# Mutating a helical minibinder against a Methanobrevibacter nitroreductase family protein

The surface covered by this binder was a patchwork of helix, strand and loop on a nitroreductase family protein from Methanobrevibacter. It included a short helix, the lysine-bearing loop leading into it, stretches of strand, and a loop toward the end of the chain.

Target sequence: MLESALLAPTAMNRKPCEFIVVSNKKTLKELSESKDMGAKLIAGANKAIVVIADGNLADTWVEDSSIALTHMHLMATELDIGSCWVQVHLKTKGDQDCEDVVRDILNLDSHYRIVGILAFGHSNKTPRPYTPEDIDKSKIRYID

Starting binder sequence: PTIVEMLEKEVEELLEKVKKLKESNNVPNPEILSKVNSDLKDLYSQLKWGIQSGLITEEDIKEIKEVIKKAKEKIEEIA

A model of the two together, with the target as the first chain:
Amino acid sequence: MLESALLAPTAMNRKPCEFIVVSNKKTLKELSESKDMGAKLIAGANKAIVVIADGNLADTWVEDSSIALTHMHLMATELDIGSCWVQVHLKTKGDQDCEDVVRDILNLDSHYRIVGILAFGHSNKTPRPYTPEDIDKSKIRYID
Amino acid sequence: PTIVEMLEKEVEELLEKVKKLKESNNVPNPEILSKVNSDLKDLYSQLKWGIQSGLITEEDIKEIKEVIKKAKEKIEEIA
């Protein structure tokens, strides 16, 4: 299972994080409409993984969820699977928090927090690889 | 260039316009400008990573064009 390969190294080690694997087309469409911009591609995904976290279990739920998303995103790239991180935390649909909209779609209690969703599919169009020359060196400071 | 690459460039140009407006000391409706900026960054990320994922559909392109149009109108109202 594709989602099993993405989750295996991450899900077992992130205490506040739980994962909802969505393959239902109606639910993917609803998630694609969960914020004003930047979620549309979820509707065309084969599956999506929603990372939820109990904020009461760890003060670092944002970091823990973000690490989980990053691991899945990198694993998808390693497996040559197209994926996209869709940000939920701090985003809105009209006057509603995107987080609230996603909780409603998934029937989640209000104590669950949501940093993001990883949408993934079967197609991968390889981007130009980064090289050391792509680094904006003005963002790097050294202490020698 | 592909249609998605052209849209990515257009969003990038709009982000630069927003950046210049934020650098002015007298921005009317800063909450609207902040929301437009956040939305454009989300769209830029979607276009950038959507190209790599192959997940962007023809319907997505149509909706993205409409979003860009609305963002341009909001920016012009502020400017």
């Amino acid at each position: 299972m594709l989602e099993s390969a993405l989750l295996a190294p991450t899900a077992m080690n992130r205490k506040p994080c739980e994962f909802i694997v969505v393959s239902n087309k109606k639910t993917l469409k609803e998630l694609s409409e969960s914020k004003d911009m930047g979620a549309k591609l979820i509707a065309g995904a084969n599956k999506a993984i929603v990372v939820i976290a109990d904020g009461n279990l760890a003060d670092t739920w944002v970091e823990d969820s973000s690490i989980a998303l990053t691991h899945m995103h990198l694993m998808a790239t390693e497996l040559d699977i197209g994926s996209c991180w869709v940000q939920v935390h701090l985003k809105t649909k009209g006057d509603q928090d995107c987080e609230d909209v996603v909780r409603d779609i998934l029937n989640l209690d209000s104590h669950y927090r949501i940093v993001g969703i990883l949408a993934f599919g079967h197609s991968n169009k390889t981007p130009r690889p980064y090289t050391p020359e792509d680094i904006d060196k003005s963002k790097i400071r050294y202490i020698d | 260039p592909t249609i998605v690459e052209m849209l990515e460039k257009e969003v990038e140009e709009l982000l630069e316009k927003v950046k210049k407006l934020k650098e002015s000391n007298n921005v009317p409706n800063p909450e609207i400008l902040s929301k437009v900026n956040s939305d454009l960054k989300d769209l830029y990320s979607q276009l950038k990573w959507g190209i790599q994922s192959g997940l962007i559909t023809e319907e997505d392109i149509k909706e993205i064009k409409e979003v860009i149009k609305k963002a341009k109108e909001k920016i012009e109202e502020i400017a």

The 79-residue starting design could not be placed on the target with confidence. Each candidate was compared with the parent sequence, meaning the best design up to that point. All structures and binding effects here were model predictions, and experiments might show otherwise.

## Candidate 1: Val67→Glu

With Val67→Glu in its third helix, the design was expected to be a stronger binder. A defined pose emerged, with Glu67 resting against target Met37 and Lys40. A carboxylate plausibly suited the lysine's neighborhood better than valine, although no salt bridge was evident. The mutation was kept.

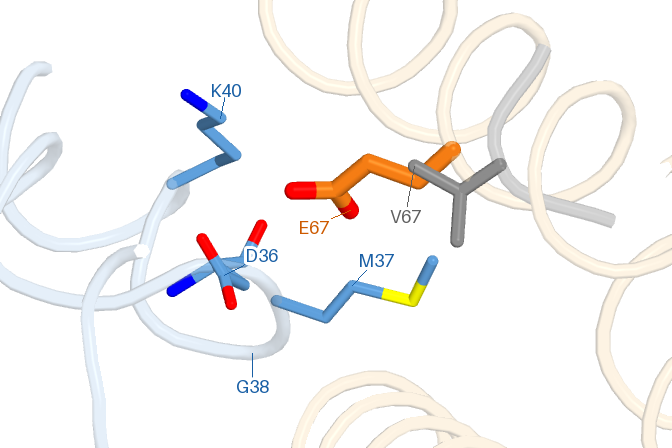
Val67→Glu near target Asp36, Met37, Gly38 and Lys40, with the old side chain gray, the new one orange and target residues blue. In every panel, a dashed line is a polar contact in that particular model; the discussion ignores those that don't recur across predictions.

## Candidate 2: Lys35→Ile and Gly50→Val

Lys35→Ile and Gly50→Val, both in the second helix, gave what was expected to be a weaker binder. Binder Lys35 had formed a salt bridge with target Asp36 and a hydrogen bond to Thr92, while Gly50 had no consistent partner. The pose became uncertain. Isoleucine could make neither polar interaction, but valine may have shared the blame.

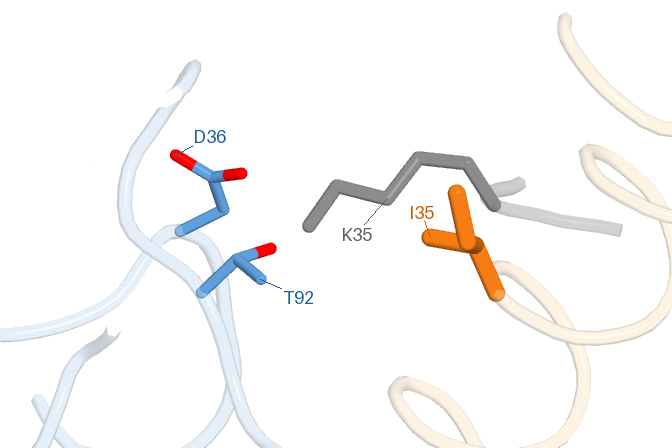
Lys35→Ile beside target Asp36 and Thr92.

## Candidate 3: Gln46→Trp

A much weaker binder was expected from Gln46→Trp. From the second helix, Gln46 had packed against target Gly38 and Leu41 and hydrogen-bonded to the backbone of Ala39, Lys40 and Leu41. Tryptophan left no reliable pose, probably because its rigid rings could not reproduce the slender amide's bonds.

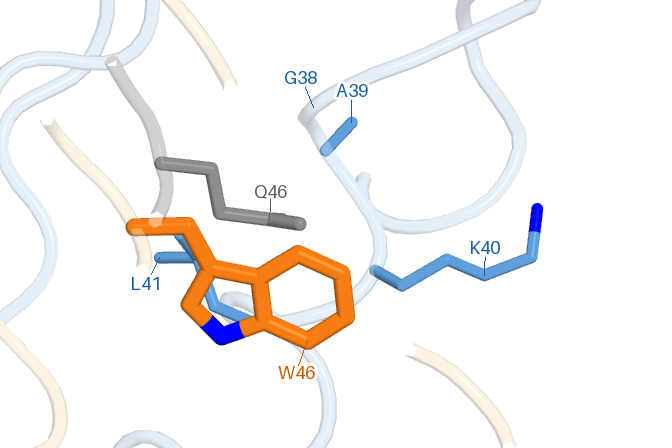
Gln46→Trp beside target Gly38, Ala39, Lys40 and Leu41.

## Candidate 4: Asp39→Glu, Asp42→Glu and Gln46→Tyr

The candidate combining Asp39→Glu, Asp42→Glu and Gln46→Tyr was expected to bind far more weakly. In the parent sequence, Asp39 lay against target Met37, close to the like-charged Asp36, and Asp42 formed salt bridges with target Lys35 and Lys91. Both acids kept their charge but grew longer, and Gln46 lost its amide. The placement became unreliable, with no single cause isolated.

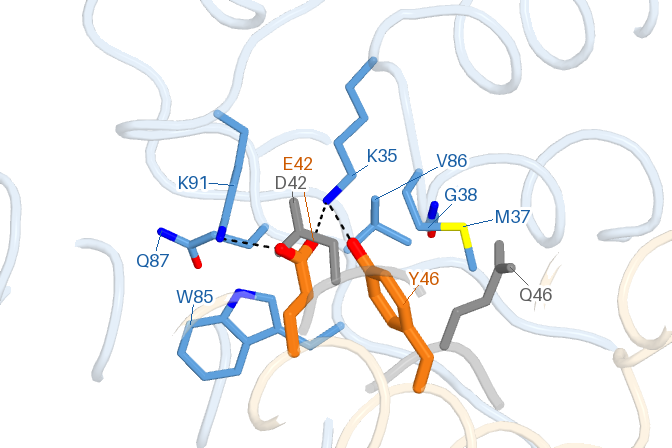
Gln46→Tyr and Asp42→Glu among target Lys35, Met37, Gly38, Trp85, Val86, Gln87 and Lys91.

## Candidate 5: Leu55→Trp

Leu55→Trp, in the loop after the second helix, was expected to make a stronger binder. Leucine had touched target Ser83, Phe120 and Gly121. Tryptophan spread across Gly44, Ala45, Gly82, Ala119, Phe120 and Gly121 and hydrogen-bonded to the Leu41 backbone, while binder Gln46 gained packing against target Lys40. The target's glycines and alanines probably left room for a broad, flat ring. Trp55 joined the parent sequence.

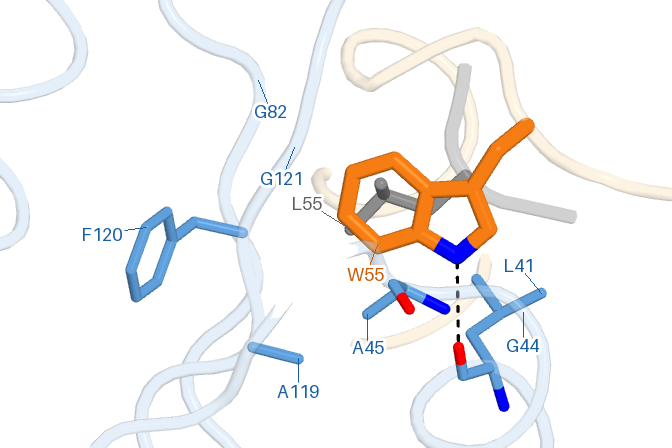
Leu55→Trp among target Leu41, Gly44, Ala45, Gly82, Ala119, Phe120 and Gly121.

## Candidate 6: Gln46→Arg

After Gln46→Arg, the design was expected to be a far weaker binder. Glutamine's hold on the target backbone from Ala39 to Leu41 gave way to an undefined pose. Arginine can also donate hydrogen bonds, so the site seemed to need a particular length and geometry as well as polarity.

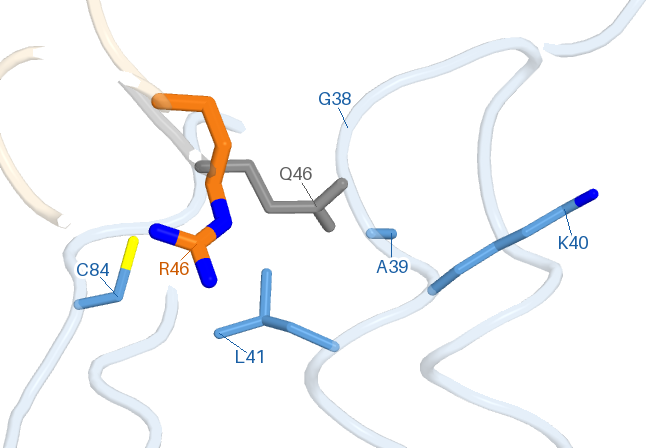
Gln46→Arg near target Gly38, Ala39, Lys40, Leu41 and Cys84.

## Candidate 7: Gln46→Leu

Gln46→Leu yielded a candidate expected to be a weaker binder. Leucine still packed against target Gly38 and Leu41 and reached Cys84, but glutamine's hydrogen bonds were gone. Binder Trp55 also lost its bond to target Leu41 and its contact with Gly44. Similar size apparently preserved the pose without replacing the amide's contribution.

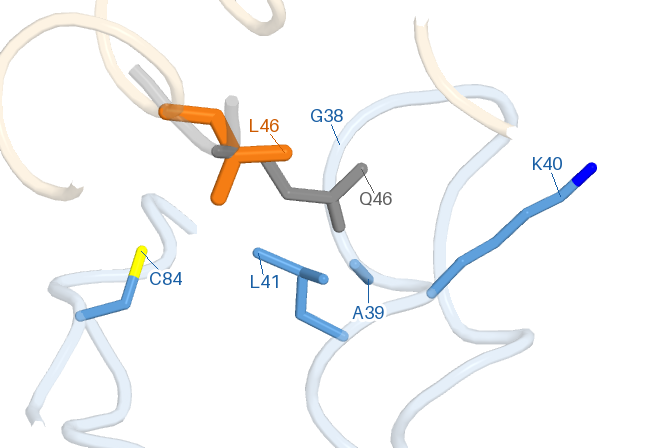
Gln46→Leu near target Gly38, Ala39, Lys40, Leu41 and Cys84.

## Candidate 8: Asp60→Trp

Binding was expected to be much weaker with Asp60→Trp in the third helix. Aspartate had rested against target Leu41, and tryptophan left the binder without a dependable placement. Crowding was possible, but that modest contact did not explain so large a loss.

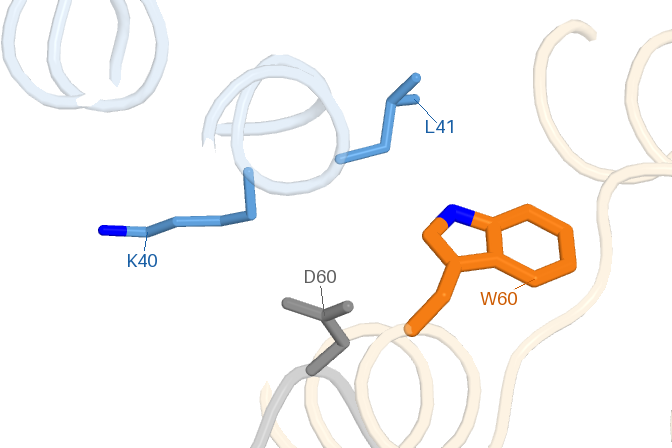
Asp60→Trp near target Lys40 and Leu41.

## Candidate 9: Ile51→Val and Gln52→Glu

Together, Ile51→Val and Gln52→Glu near the end of the second helix were expected to give a stronger binder. Val51 grazed target Pro127, whereas isoleucine had no regular partner. Gln52 had made a backbone hydrogen bond to target Ser123; Glu52 instead bonded to His73 and Tyr130, both suitable donors for a carboxylate.

The pose also shifted. In the binder's first helix, Ile3 met target Leu41, and Met6 met Leu41 and Ala43. Binder Asp39 no longer sat close to target Asp36, while Gln46 gave up its bonds to target Ala39 and Lys40. Credit could not be divided, and both mutations were retained.

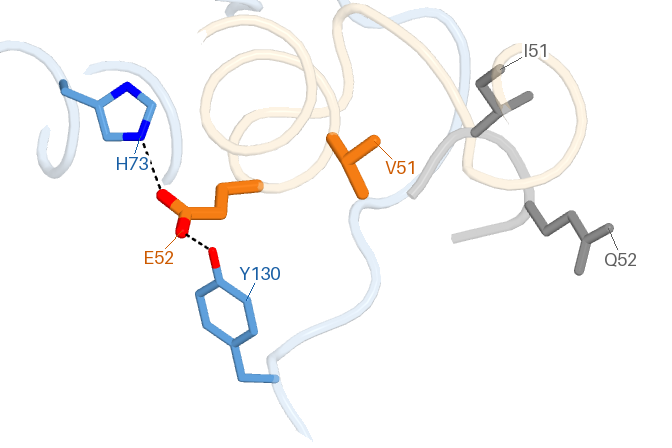
Gln52→Glu and Ile51→Val with target His73 and Tyr130, the old binder laid onto the new pose.

## Candidate 10: Ile32→Glu, Leu47→Gln and Gly50→Leu

A stronger binder was expected when Ile32→Glu, Leu47→Gln and Gly50→Leu were made in the second helix. Positions 32 and 47 had no lasting target contact before or after. Gly50 had only brushed target Ser83, whereas Leu50 packed against Cys84, and binder Ile3 gained target Gly44. Leucine may have filled a gap and steadied the helix, though it was never tested alone. All three were carried forward.

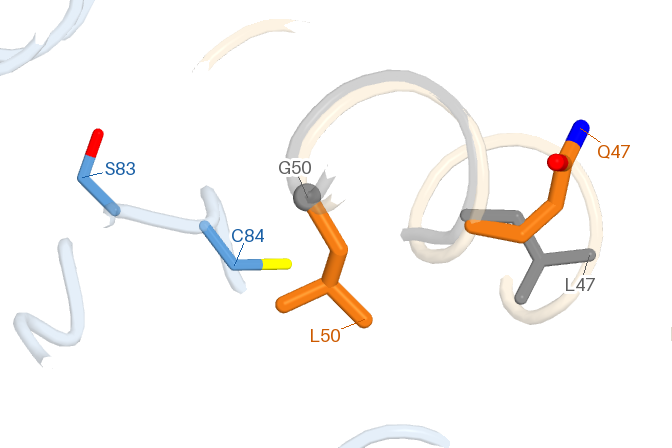
Gly50→Leu and Leu47→Gln near target Ser83 and Cys84.

## Candidate 11: Glu10→Gln, Asp39→Lys and Glu52→Ile

With Glu10→Gln, Asp39→Lys and Glu52→Ile, the candidate was expected to be a much weaker binder. Glu10, in the first helix, had packed against target Met37 and Lys40 and bonded to the Gly38 backbone. Asp39 had touched target Met37, and Glu52 had bonded to Tyr130. No trustworthy pose remained. Removing these acids may have been costly near the target's lysines, but their effects were inseparable.

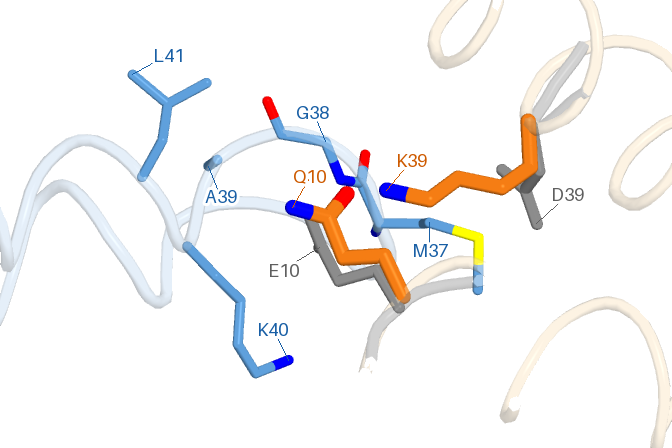
Glu10→Gln and Asp39→Lys near target Met37, Gly38, Ala39, Lys40 and Leu41, the variant laid onto the earlier design's pose.

## Candidate 12: Asp39→Phe

Asp39→Phe by itself was expected to produce a far weaker binder. Phenylalanine lay against target Met37 just as aspartate had, so the contacts offered no explanation. A seemingly natural pairing of aromatic ring and methionine was not enough.

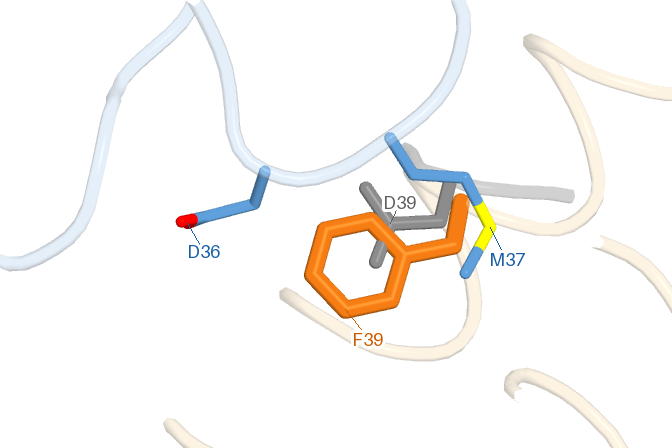
Asp39→Phe beside target Asp36 and Met37.

## Candidate 13: Gln46→Tyr

Made alone, Gln46→Tyr was expected to leave a much weaker binder. Glutamine by then hydrogen-bonded to the target Gly38 backbone and packed against Gly38, Leu41 and Cys84. With tyrosine, the pose was unresolved. As with tryptophan and arginine, the side chain was probably too large for this space.

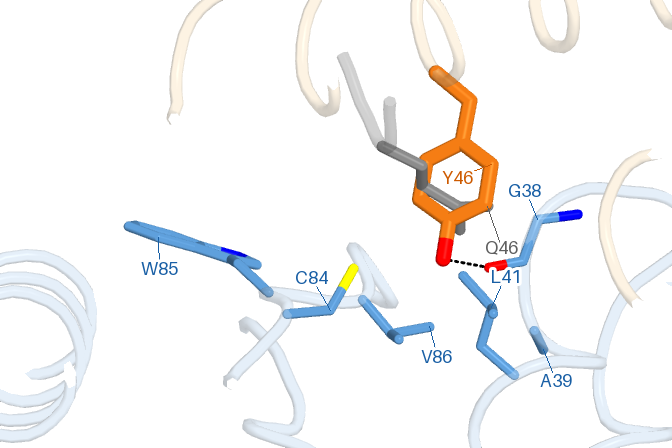
Gln46→Tyr among target Gly38, Ala39, Leu41, Cys84, Trp85 and Val86.

## Candidate 14: Trp49→Phe, Glu52→Ser and Trp55→Leu

The combination of Trp49→Phe, Glu52→Ser and Trp55→Leu was expected to be a far weaker binder. Phe49, in the second helix, kept tryptophan's contacts with target His73, Cys84 and Trp85, but Ser52 lost the bond to Tyr130. Leu55 retained only target Gly82, Ser83 and Gly121, giving up Leu41, Ala45, Cys84, Ala119, Phe120 and a backbone bond to Asn124. The losses at 52 and 55 seemed the likelier causes.

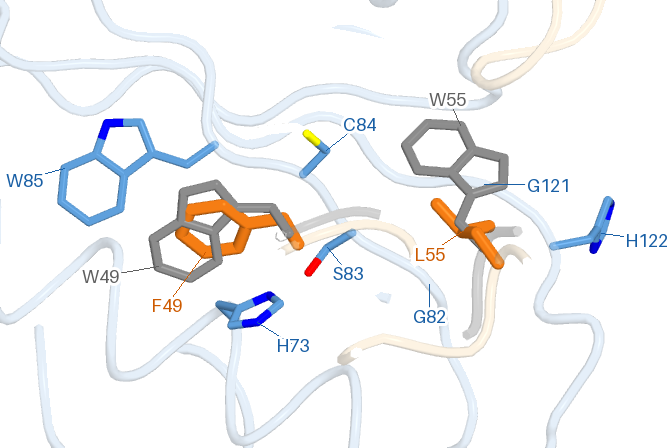
Trp55→Leu and Trp49→Phe near target His73, Gly82, Ser83, Cys84, Trp85, Gly121 and His122.

## Candidate 15: Trp55→His

Much weaker binding was expected from Trp55→His. Tryptophan had spanned the target from Leu41 and Ala45 to Phe120 and Gly121, whereas histidine supported no clear pose. Its smaller, more polar ring presumably covered too little of this patch.

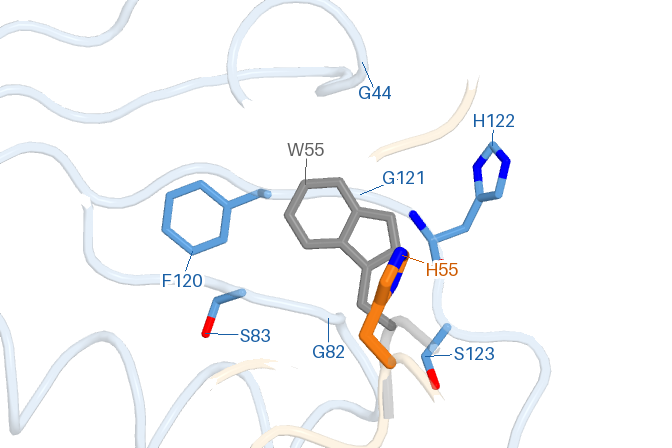
Trp55→His near target Gly44, Gly82, Ser83, Phe120, Gly121, His122 and Ser123.

## Candidate 16: Glu10→Gln and Trp55→Leu

Pairing Glu10→Gln with Trp55→Leu gave a design expected to be a much weaker binder. It removed both the charge beside target Gly38 and Lys40 and the large ring over Gly82 and Phe120, and the placement became doubtful. This fitted the earlier preference for tryptophan at 55 but left the separate cost of Gln10 unknown.

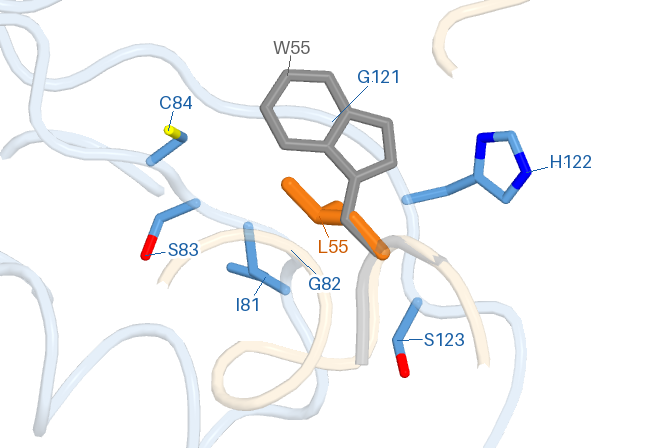
Trp55→Leu near target Ile81, Gly82, Ser83, Cys84, Gly121, His122 and Ser123, the variant laid onto the earlier design's pose.

## Candidate 17: Trp49→Asn

The candidate carrying Trp49→Asn was expected to be a stronger binder. Asparagine kept the packing against target His73 and Cys84 and exchanged packing on Trp85 for a hydrogen bond to its backbone. Binder Glu52 regained its bond to target His73, while Met6 lost contact with target Leu41. A small amide seemed to suit this strand backbone better than a bulky ring, and the mutation was kept.

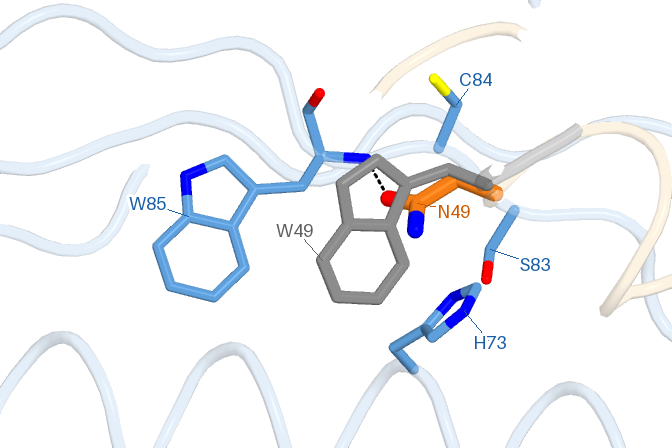
Trp49→Asn beside target His73, Ser83, Cys84 and Trp85.

## The resulting design

Candidate 17 was the best overall, with a confidently modelled interface, and was expected to be a far stronger binder than the starting design. It carried Ile32→Glu, Leu47→Gln, Trp49→Asn, Gly50→Leu, Ile51→Val, Gln52→Glu, Leu55→Trp and Val67→Glu. Despite its early benefit, Glu67 was not among the final contacts.

Final binder sequence: PTIVEMLEKEVEELLEKVKKLKESNNVPNPEELSKVNSDLKDLYSQQKNLVESGWITEEDIKEIKEEIKKAKEKIEEIA

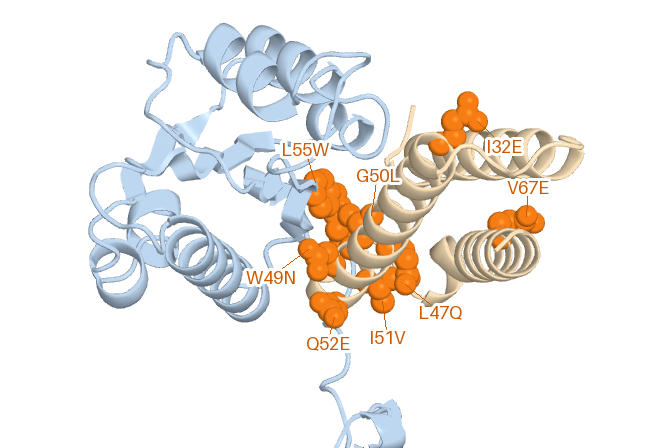
The final complex, with the target pale blue, the binder pale orange and side chains that differ from the start as orange spheres.

## What this target wanted from a binder

The predictions favored a large aromatic ring at binder position 55, over the target's glycine- and alanine-rich patch, and compact amides where target backbone was available: Gln46 at Gly38 and Asn49 at Trp85. Single mutations supported each of these choices.

With less direct evidence, they favored Leu50 against target Cys84 and Glu52 toward target His73 and Tyr130. The favored design also kept binder Lys35 paired with target Asp36, Asp42 with target Lys35 and Lys91, and Glu10 at the target Gly38 backbone. Binder Ile3, Met6, Leu14 and Leu43 supplied nonpolar packing along the target from Met37 to Gly44.

The predictions disfavored bulky or purely nonpolar replacements at binder position 46, smaller residues at 55, phenylalanine at 39 and tryptophan at 60. Added bulk was favored where the target appeared to have room for it, and short polar side chains where its backbone offered a hydrogen bond.